# Nanobody substitutions against a putative quinol monooxygenase

The target is a putative quinol monooxygenase from Pseudomonadota: MPDGAYSVVAEVRAKPSKERALREATLSLVALVRSDPKNLVYFFQEDRETPGRFIFYEIFATRDDFEAHNAMPYVQQWFGRLPELAEGGVVVRRLEILGHGGG

The starting nanobody, numbered sequentially along its chain: EVQLVESGGGVVQPGRSLRLSCAASGFLIRDSNMHWVRQAPGKGLEWIGNINNKGTINYNPSLKSLVTISRDDSTNTLYLQMNSLRAEDTAIYYCARIHKIPGPVDIYGFYWGKGTLVTVSS

Predicted structure:
Amino acid sequence: MPDGAYSVVAEVRAKPSKERALREATLSLVALVRSDPKNLVYFFQEDRETPGRFIFYEIFATRDDFEAHNAMPYVQQWFGRLPELAEGGVVVRRLEILGHGGG
Amino acid sequence: EVQLVESGGGVVQPGRSLRLSCAASGFLIRDSNMHWVRQAPGKGLEWIGNINNKGTINYNPSLKSLVTISRDDSTNTLYLQMNSLRAEDTAIYYCARIHKIPGPVDIYGFYWGKGTLVTVSS
Repeated sequence: MPDGAYSVVAEVRAKPSKERALREATLSLVALVRSDPKNLVYFFQEDRETPGRFIFYEIFATRDDFEAHNAMPYVQQWFGRLPELAEGGVVVRRLEILGHGGG
Repeated sequence: EVQLVESGGGVVQPGRSLRLSCAASGFLIRDSNMHWVRQAPGKGLEWIGNINNKGTINYNPSLKSLVTISRDDSTNTLYLQMNSLRAEDTAIYYCARIHKIPGPVDIYGFYWGKGTLVTVSS
């Protein structure tokens, strides 16, 4: 993990009855993200207690890499579907990694 | 108050062209990430494309040869030009704003209009 890596936690919540649709649209996004080496870590996760609450753990080498990821056409396509699928917006926390352990 | 009003829809014959407008108020489209999306009868929302605050335009690859997105900053209006219309282009067309609300936590919010209906029929 490079020193000074740019870490992001993002949350999006599905509208009632849209949980499966948002999950599937986002899994399609994740498949495309997997082939982009700027995405050092990209975990798409669902809250075990709250179906339809999704959380991303993302790590990039730099802030510019994070912004380049957001600008990708397939990410913009995903944003364009959120009015149909999501309750509210995407909440993003920007983080500095102060330490890490394990694998 | 933020408003997005789509217009220019109607009944058109296959093969014709149509330009849709999205009049924005309460914010500057020049500073915003603006999207066009559509919903055909019985289908989910299909992304057409966007233009961001830097003027970069992206298109859905399946529609790229048929559509053009532009904006007029002086009238605060977003446009969608559609060419060679087909029956499958029948849909309600919406414009949407995706914007970052900065703060201790960034929020990427969205707002969309009521849409304008395009019916492609012979």

All structures and outcomes here are computed predictions, not laboratory measurements.

## Design 1

Problem: Does changing binder phenylalanine 110 to leucine give better predicted affinity than the starting nanobody has?

Solution: Yes, predicted affinity improves, and this becomes the current lead. In the CDR3 loop, Leu110 keeps the ring's contacts with target Leu82, Pro83, Ala86 and Gly89, losing Gly88. Binder Ile98 and Tyr108 gain packing, suggesting that the smaller side chain lets its neighbours settle closer.

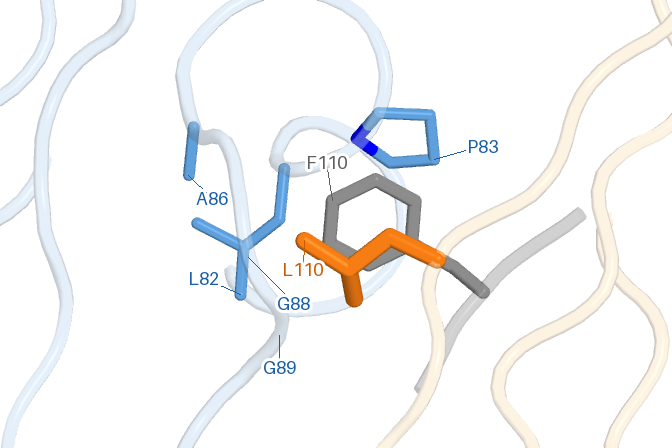
Phenylalanine 110 (old, gray) to leucine (new, orange), with target Leu82, Pro83 and Ala86 in blue. Each close-up shows one of several predicted models, with close polar atoms joined by dashes; the text counts only contacts that most of the models share.

## Design 2

Problem: Does tyrosine 108 to threonine strengthen or weaken the modelled complex?

Solution: It greatly weakens the modelled complex. Binder Tyr108 lies against target Phe79, Val90 and Val92 and pairs with Val90's backbone. With threonine, probably too small to cover this hydrophobic patch, the nanobody cannot be placed reliably.

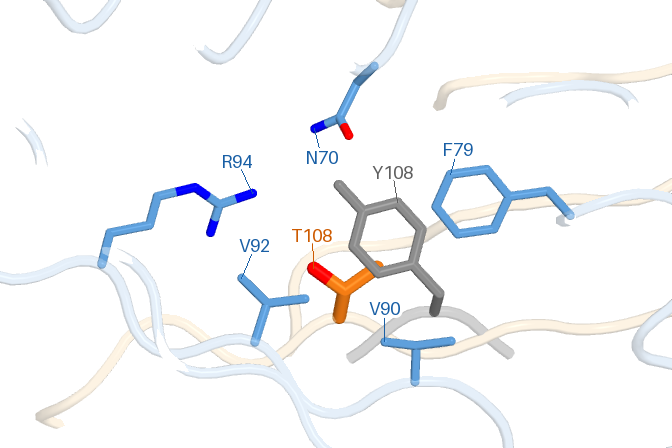
Tyrosine 108 to threonine, with target Phe79, Val90 and Val92.

## Design 3

Problem: Suppose histidine 35 to arginine, asparagine 50 to histidine, valine 105 to phenylalanine and tyrosine 111 to tryptophan are present. Is predicted binding poorer?

Solution: Yes, predicted binding is far poorer, with no dependable arrangement. In the current lead, His35 and Asn50 meet target Gln76, Val105 meets target Val91 and Arg93, and Tyr111 grazes target Pro83. Crowding around Gln76 is plausible, but no substitution is isolated.

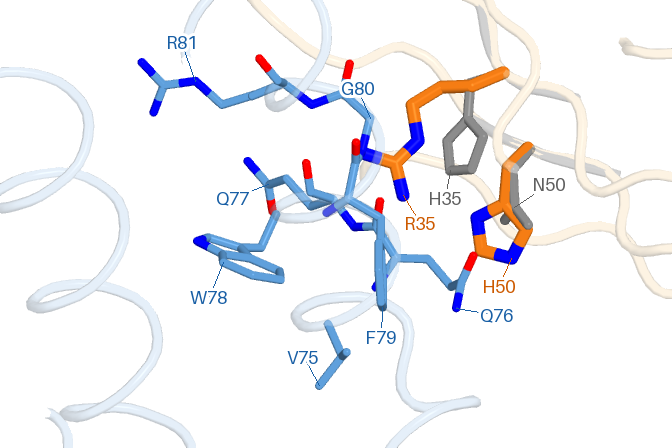
Histidine 35 to arginine and asparagine 50 to histidine, overlaid on the earlier pose, with target Gln76, Phe79 and Gly80.

## Design 4

Problem: Do glycine 103 to tyrosine, valine 105 to phenylalanine, aspartate 106 to tryptophan and leucine 110 to phenylalanine compromise predicted binding?

Solution: Yes, predicted binding suffers severely. The binder loses Gly103's backbone hydrogen bond and Asp106's salt bridge, both to target Arg94. Trp106 adds packing against target Arg63 and Phe66, while Phe105 and Phe110 keep their predecessors' partners. The loss cannot be assigned to one substitution.

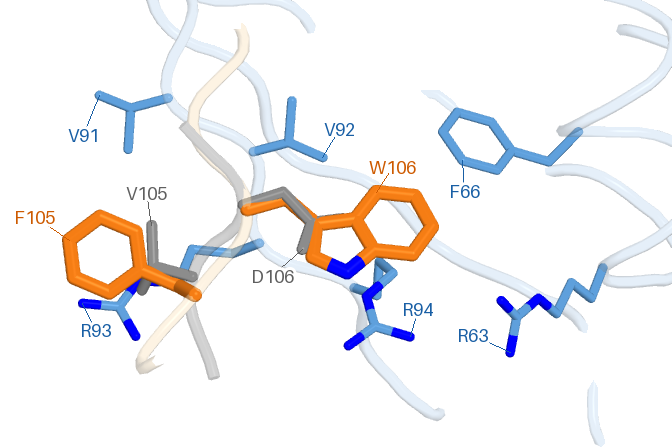
Aspartate 106 to tryptophan and valine 105 to phenylalanine, with target Phe66, Arg93 and Arg94.

## Design 5

Problem: Would you expect leucine 28 to serine, histidine 99 to glutamate, isoleucine 107 to threonine and leucine 110 to phenylalanine to help engagement?

Solution: No, they are expected to hinder it greatly, leaving the binder's placement uncertain. Of the replaced residues, only Leu110 sits firmly on the target, around target Pro83, so direct contacts explain little.

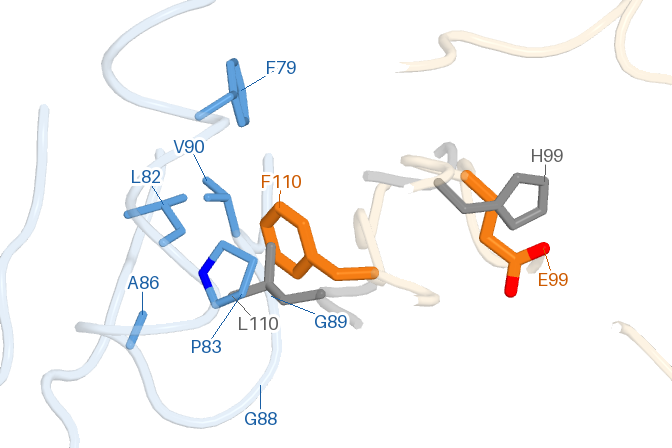
Leucine 110 to phenylalanine and histidine 99 to glutamate, with target Leu82, Pro83 and Ala86.

## Design 6

Problem: Does aspartate 106 to methionine give better predicted affinity than the current lead has?

Solution: No, predicted affinity is about equal, so Design 1 stays the current lead. Binder Met106 keeps the backbone hydrogen bond with target Val92 and trades the salt bridge for packing against target Phe66, Val92 and Arg94, apparently an even exchange.

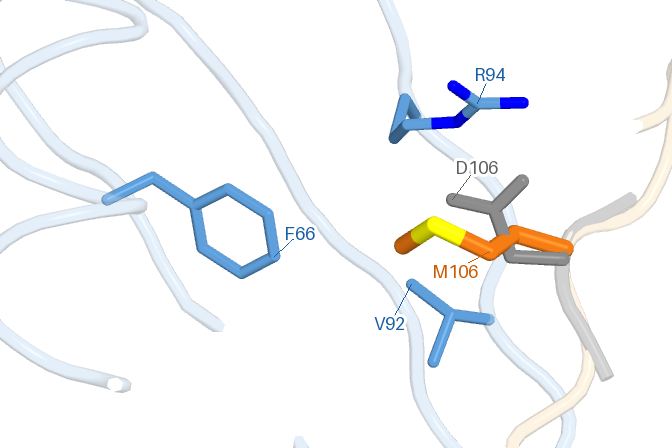
Aspartate 106 to methionine, with target Phe66, Val92 and Arg94.

## Design 7

Problem: Do asparagine 33 to aspartate, isoleucine 107 to leucine, leucine 110 to tyrosine and tyrosine 111 to phenylalanine strengthen or weaken the modelled complex?

Solution: The modelled complex is much weaker, and no convincing structure emerges. Binder Asn33's hydrogen bond to target Gln76 and binder Leu110's hydrophobic fit may both suffer, though the effects cannot be separated.

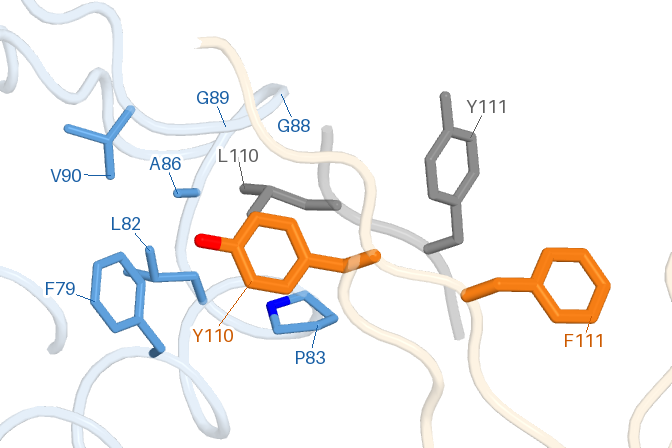
Leucine 110 to tyrosine and tyrosine 111 to phenylalanine, with target Leu82, Pro83 and Ala86.

## Design 8

Problem: Suppose aspartate 106 to isoleucine is present. Is the nanobody predicted to bind more poorly?

Solution: No, it is predicted to bind better and becomes the current lead. Binder Ile106 keeps the backbone pairing with target Val92 and rests against target Arg94 without a salt bridge. Its beta-branched side chain may favor strand geometry more than aspartate or methionine does.

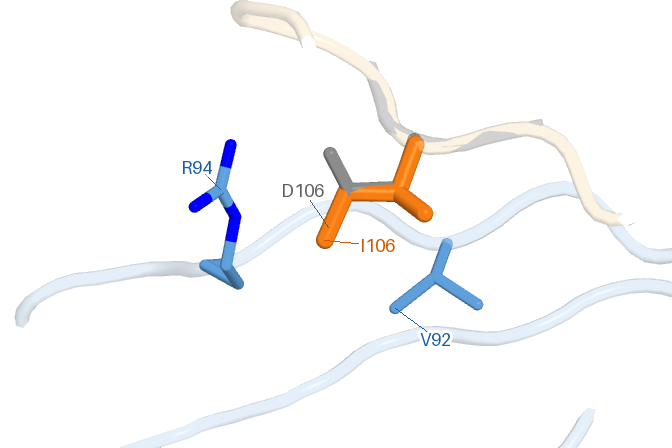
Aspartate 106 to isoleucine, with target Val92 and Arg94.

## Design 9

Problem: Does histidine 99 to glycine compromise predicted binding?

Solution: Yes, predicted binding falls sharply, and the binder finds no reliable position. Binder His99 has no consistent target partner, so the contacts do not explain this.

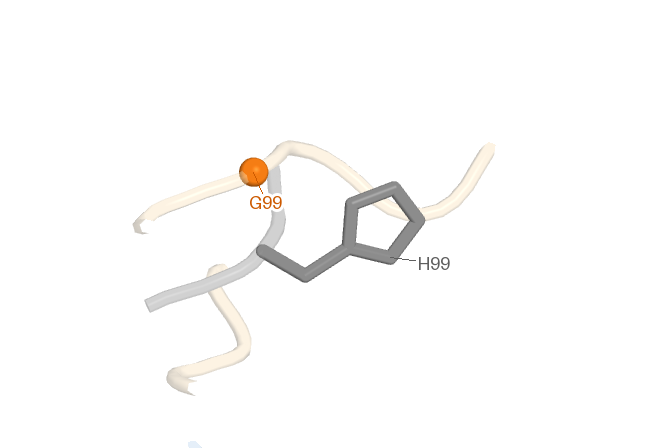
Histidine 99 to glycine, with no target residue near enough to draw.

## Design 10

Problem: Would you expect asparagine 58 to serine, isoleucine 98 to tryptophan, isoleucine 107 to tyrosine and leucine 110 to methionine to help engagement?

Solution: No, predicted engagement is far worse. Binder Tyr107 gains contacts with target Gly88 and Gly89, but Met110 gives up target Leu82, Ala86 and Gly89, and Trp98 loses target Pro83. Binder Asn50's hydrogen bond to target Gln76 also disappears. Any of these losses could contribute.

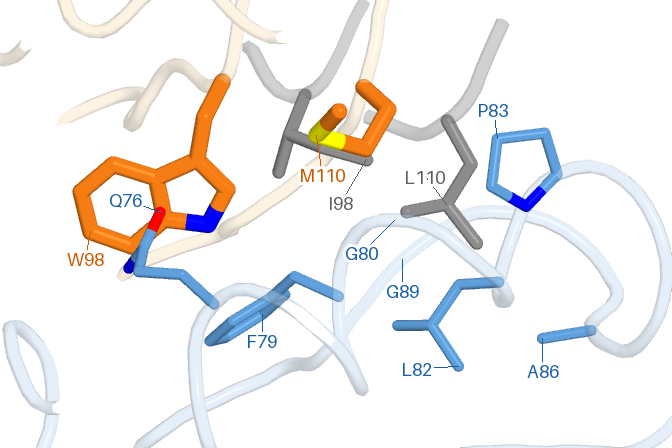
Leucine 110 to methionine and isoleucine 98 to tryptophan, with target Phe79, Leu82 and Pro83.

## Design 11

Problem: Does asparagine 33 to leucine improve predicted affinity?

Solution: No, predicted affinity is much poorer. Leucine's side chain cannot make asparagine's hydrogen bond to target Gln76, and binder His35 and Asn50 also stop packing against that glutamine. Asn33 seems to organize this polar cluster.

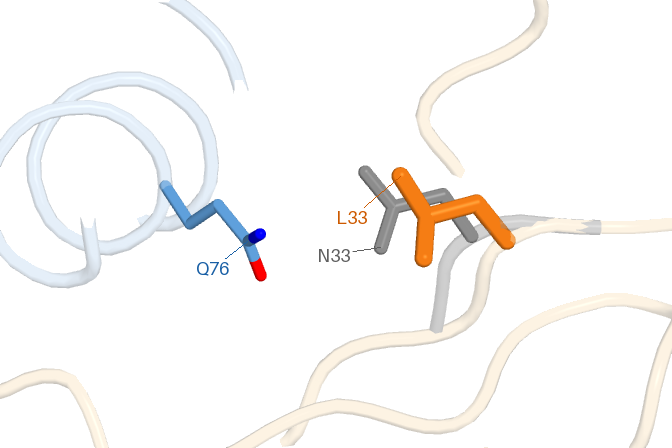
Asparagine 33 to leucine, with target Gln76.

## Design 12

Problem: Does lysine 100 to arginine strengthen or weaken the modelled complex?

Solution: It is predicted to do neither and is not kept. Binder Lys100 has no lasting target contact, whereas Arg100 forms a salt bridge with target Glu67 but approaches the target's positive Arg94. Attraction and repulsion may cancel.

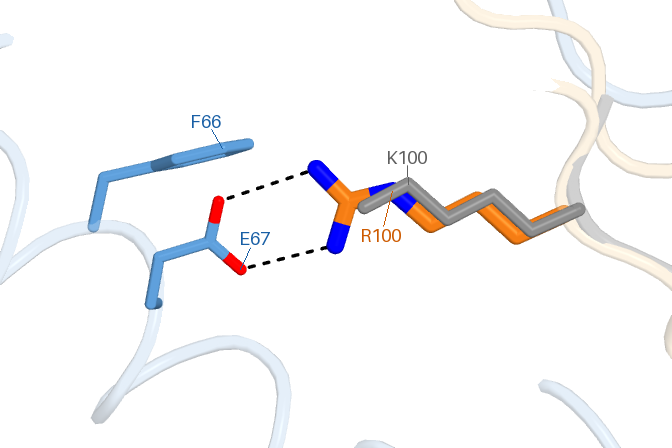
Lysine 100 to arginine, with target Phe66 and Glu67.

## Design 13

Problem: Suppose asparagine 58 to isoleucine is present. Is predicted binding poorer?

Solution: No, predicted binding is about as good as before, and Design 8 remains the current lead. Both side chains lean on target Pro73, a contact that seems indifferent to polarity.

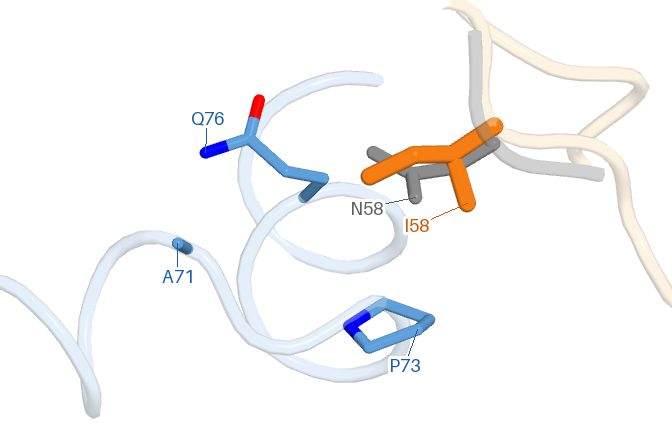
Asparagine 58 to isoleucine, with target Ala71, Pro73 and Gln76.

## Design 14

Problem: Do isoleucine 106 to aspartate, isoleucine 107 to valine, glycine 109 to glutamine and leucine 110 to phenylalanine compromise predicted binding?

Solution: Yes, predicted binding is worse. Binder Asp106 regains its salt bridge with target Arg94, and Phe110 reaches target Gly88 again, while Val107 and Gln109 make little or no contact. Undoing both earlier gains is the likely, though not isolated, cause.

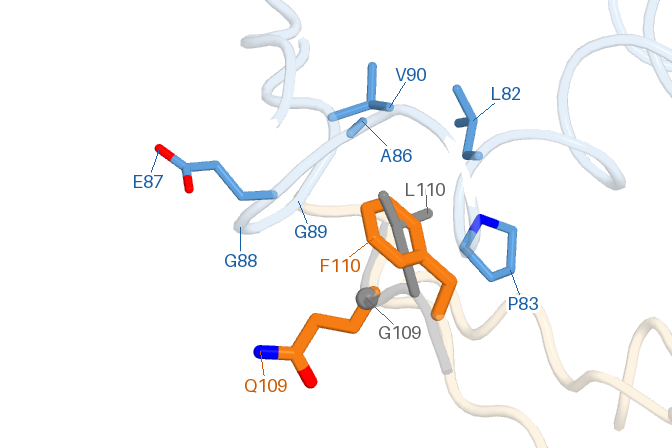
Leucine 110 to phenylalanine and glycine 109 to glutamine, with target Pro83, Glu87 and Gly88.

## Design 15

Problem: Would you expect histidine 99 to glycine, lysine 100 to arginine, glycine 109 to lysine and tyrosine 111 to asparagine to help engagement?

Solution: Yes, they are predicted to help, and all four enter the current lead. Like their predecessors, the new residues hardly touch the target, although Arg100 nears target Arg94. The benefit may be indirect: binder Leu45 gains packing against target Leu85, and binder Trp112 a hydrogen bond to target Glu84. Gly99 is damaging alone, so its effect apparently depends on its neighbours.

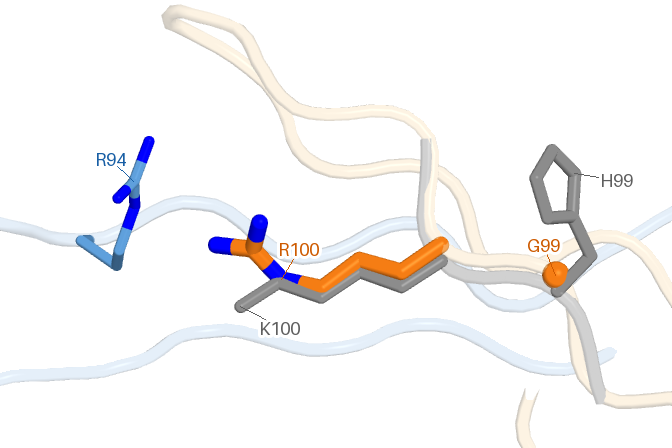
Lysine 100 to arginine and histidine 99 to glycine, with target Arg94.

## Design 16

Problem: Does glycine 103 to aspartate give better predicted affinity than the current lead has?

Solution: No, predicted affinity is far poorer. Binder Gly103's backbone hydrogen-bonds to target Arg94, which Asp103 only brushes despite its opposite charge. Binder Arg100 and Ile106 gain contacts, but those just acquired with target Glu84 and Leu85 vanish. Glycine may permit a turn that larger residues resist.

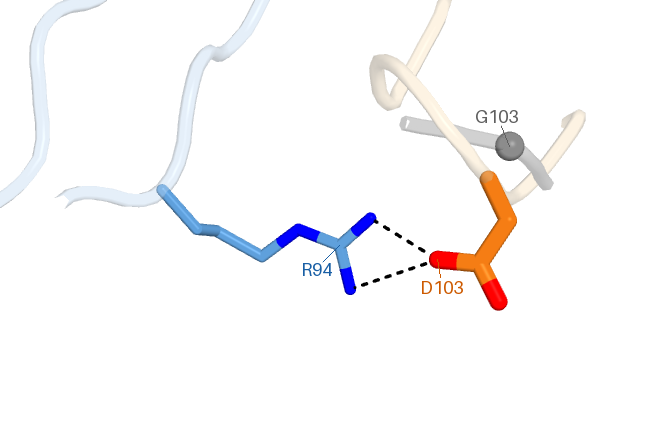
Glycine 103 to aspartate, with target Arg94.

## Design 17

Problem: Does histidine 35 to glutamine strengthen or weaken the modelled complex?

Solution: It severely weakens the modelled complex, leaving no trustworthy arrangement. Binder His35 fits against target Gln76, Phe79 and Gly80, and flexible glutamine probably cannot replace its flat ring on that helix.

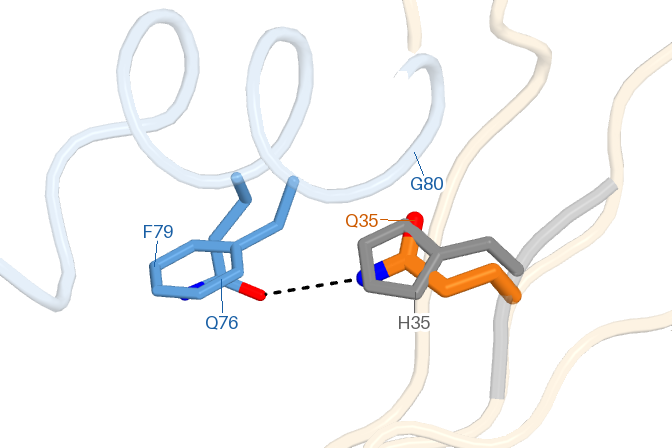
Histidine 35 to glutamine, with target Gln76, Phe79 and Gly80.

## What this target wants

Design 15 is the best overall, with far better predicted binding than the start: EVQLVESGGGVVQPGRSLRLSCAASGFLIRDSNMHWVRQAPGKGLEWIGNINNKGTINYNPSLKSLVTISRDDSTNTLYLQMNSLRAEDTAIYYCARIGRIPGPVIIYKLNWGKGTLVTVSS

It carries Leu110 from Design 1, Ile106 from Design 8, and its own Gly99, Arg100, Lys109 and Asn111.

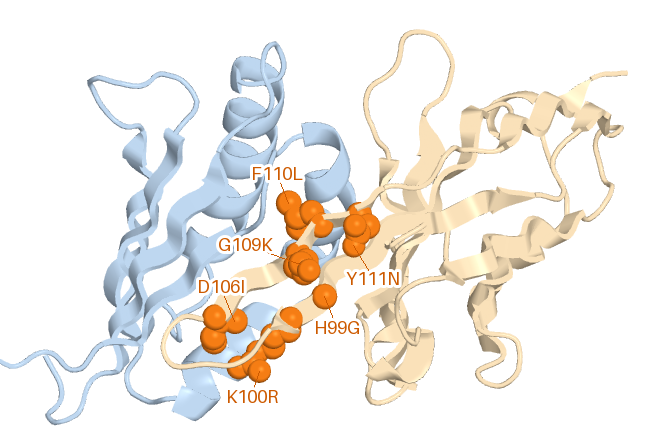
The final complex, with the target pale blue, the binder pale orange and side chains differing from the start as orange spheres.

Along the target strand from Val90 to Arg94, the predictions favor backbone pairing through binder positions 106 and 108, with branched, hydrophobic Ile106, aromatic Tyr108 and a glycine at 103. Against target Leu82, Pro83 and Ala86, they prefer leucine to phenylalanine at binder position 110.

Around target Gln76, they favor hydrogen-bonding Asn33 and the ring of His35, accompanied by Asn50. Binder framework residues Val37, Leu45, Trp47 and Trp112 cover the same helical region, though their alternatives are untested.

The predictions argue against threonine at binder position 108, aspartate at 103, leucine at 33, glutamine at 35 and glycine at 99 on its own. Extra contacts or a salt bridge do not by themselves ensure better predicted binding.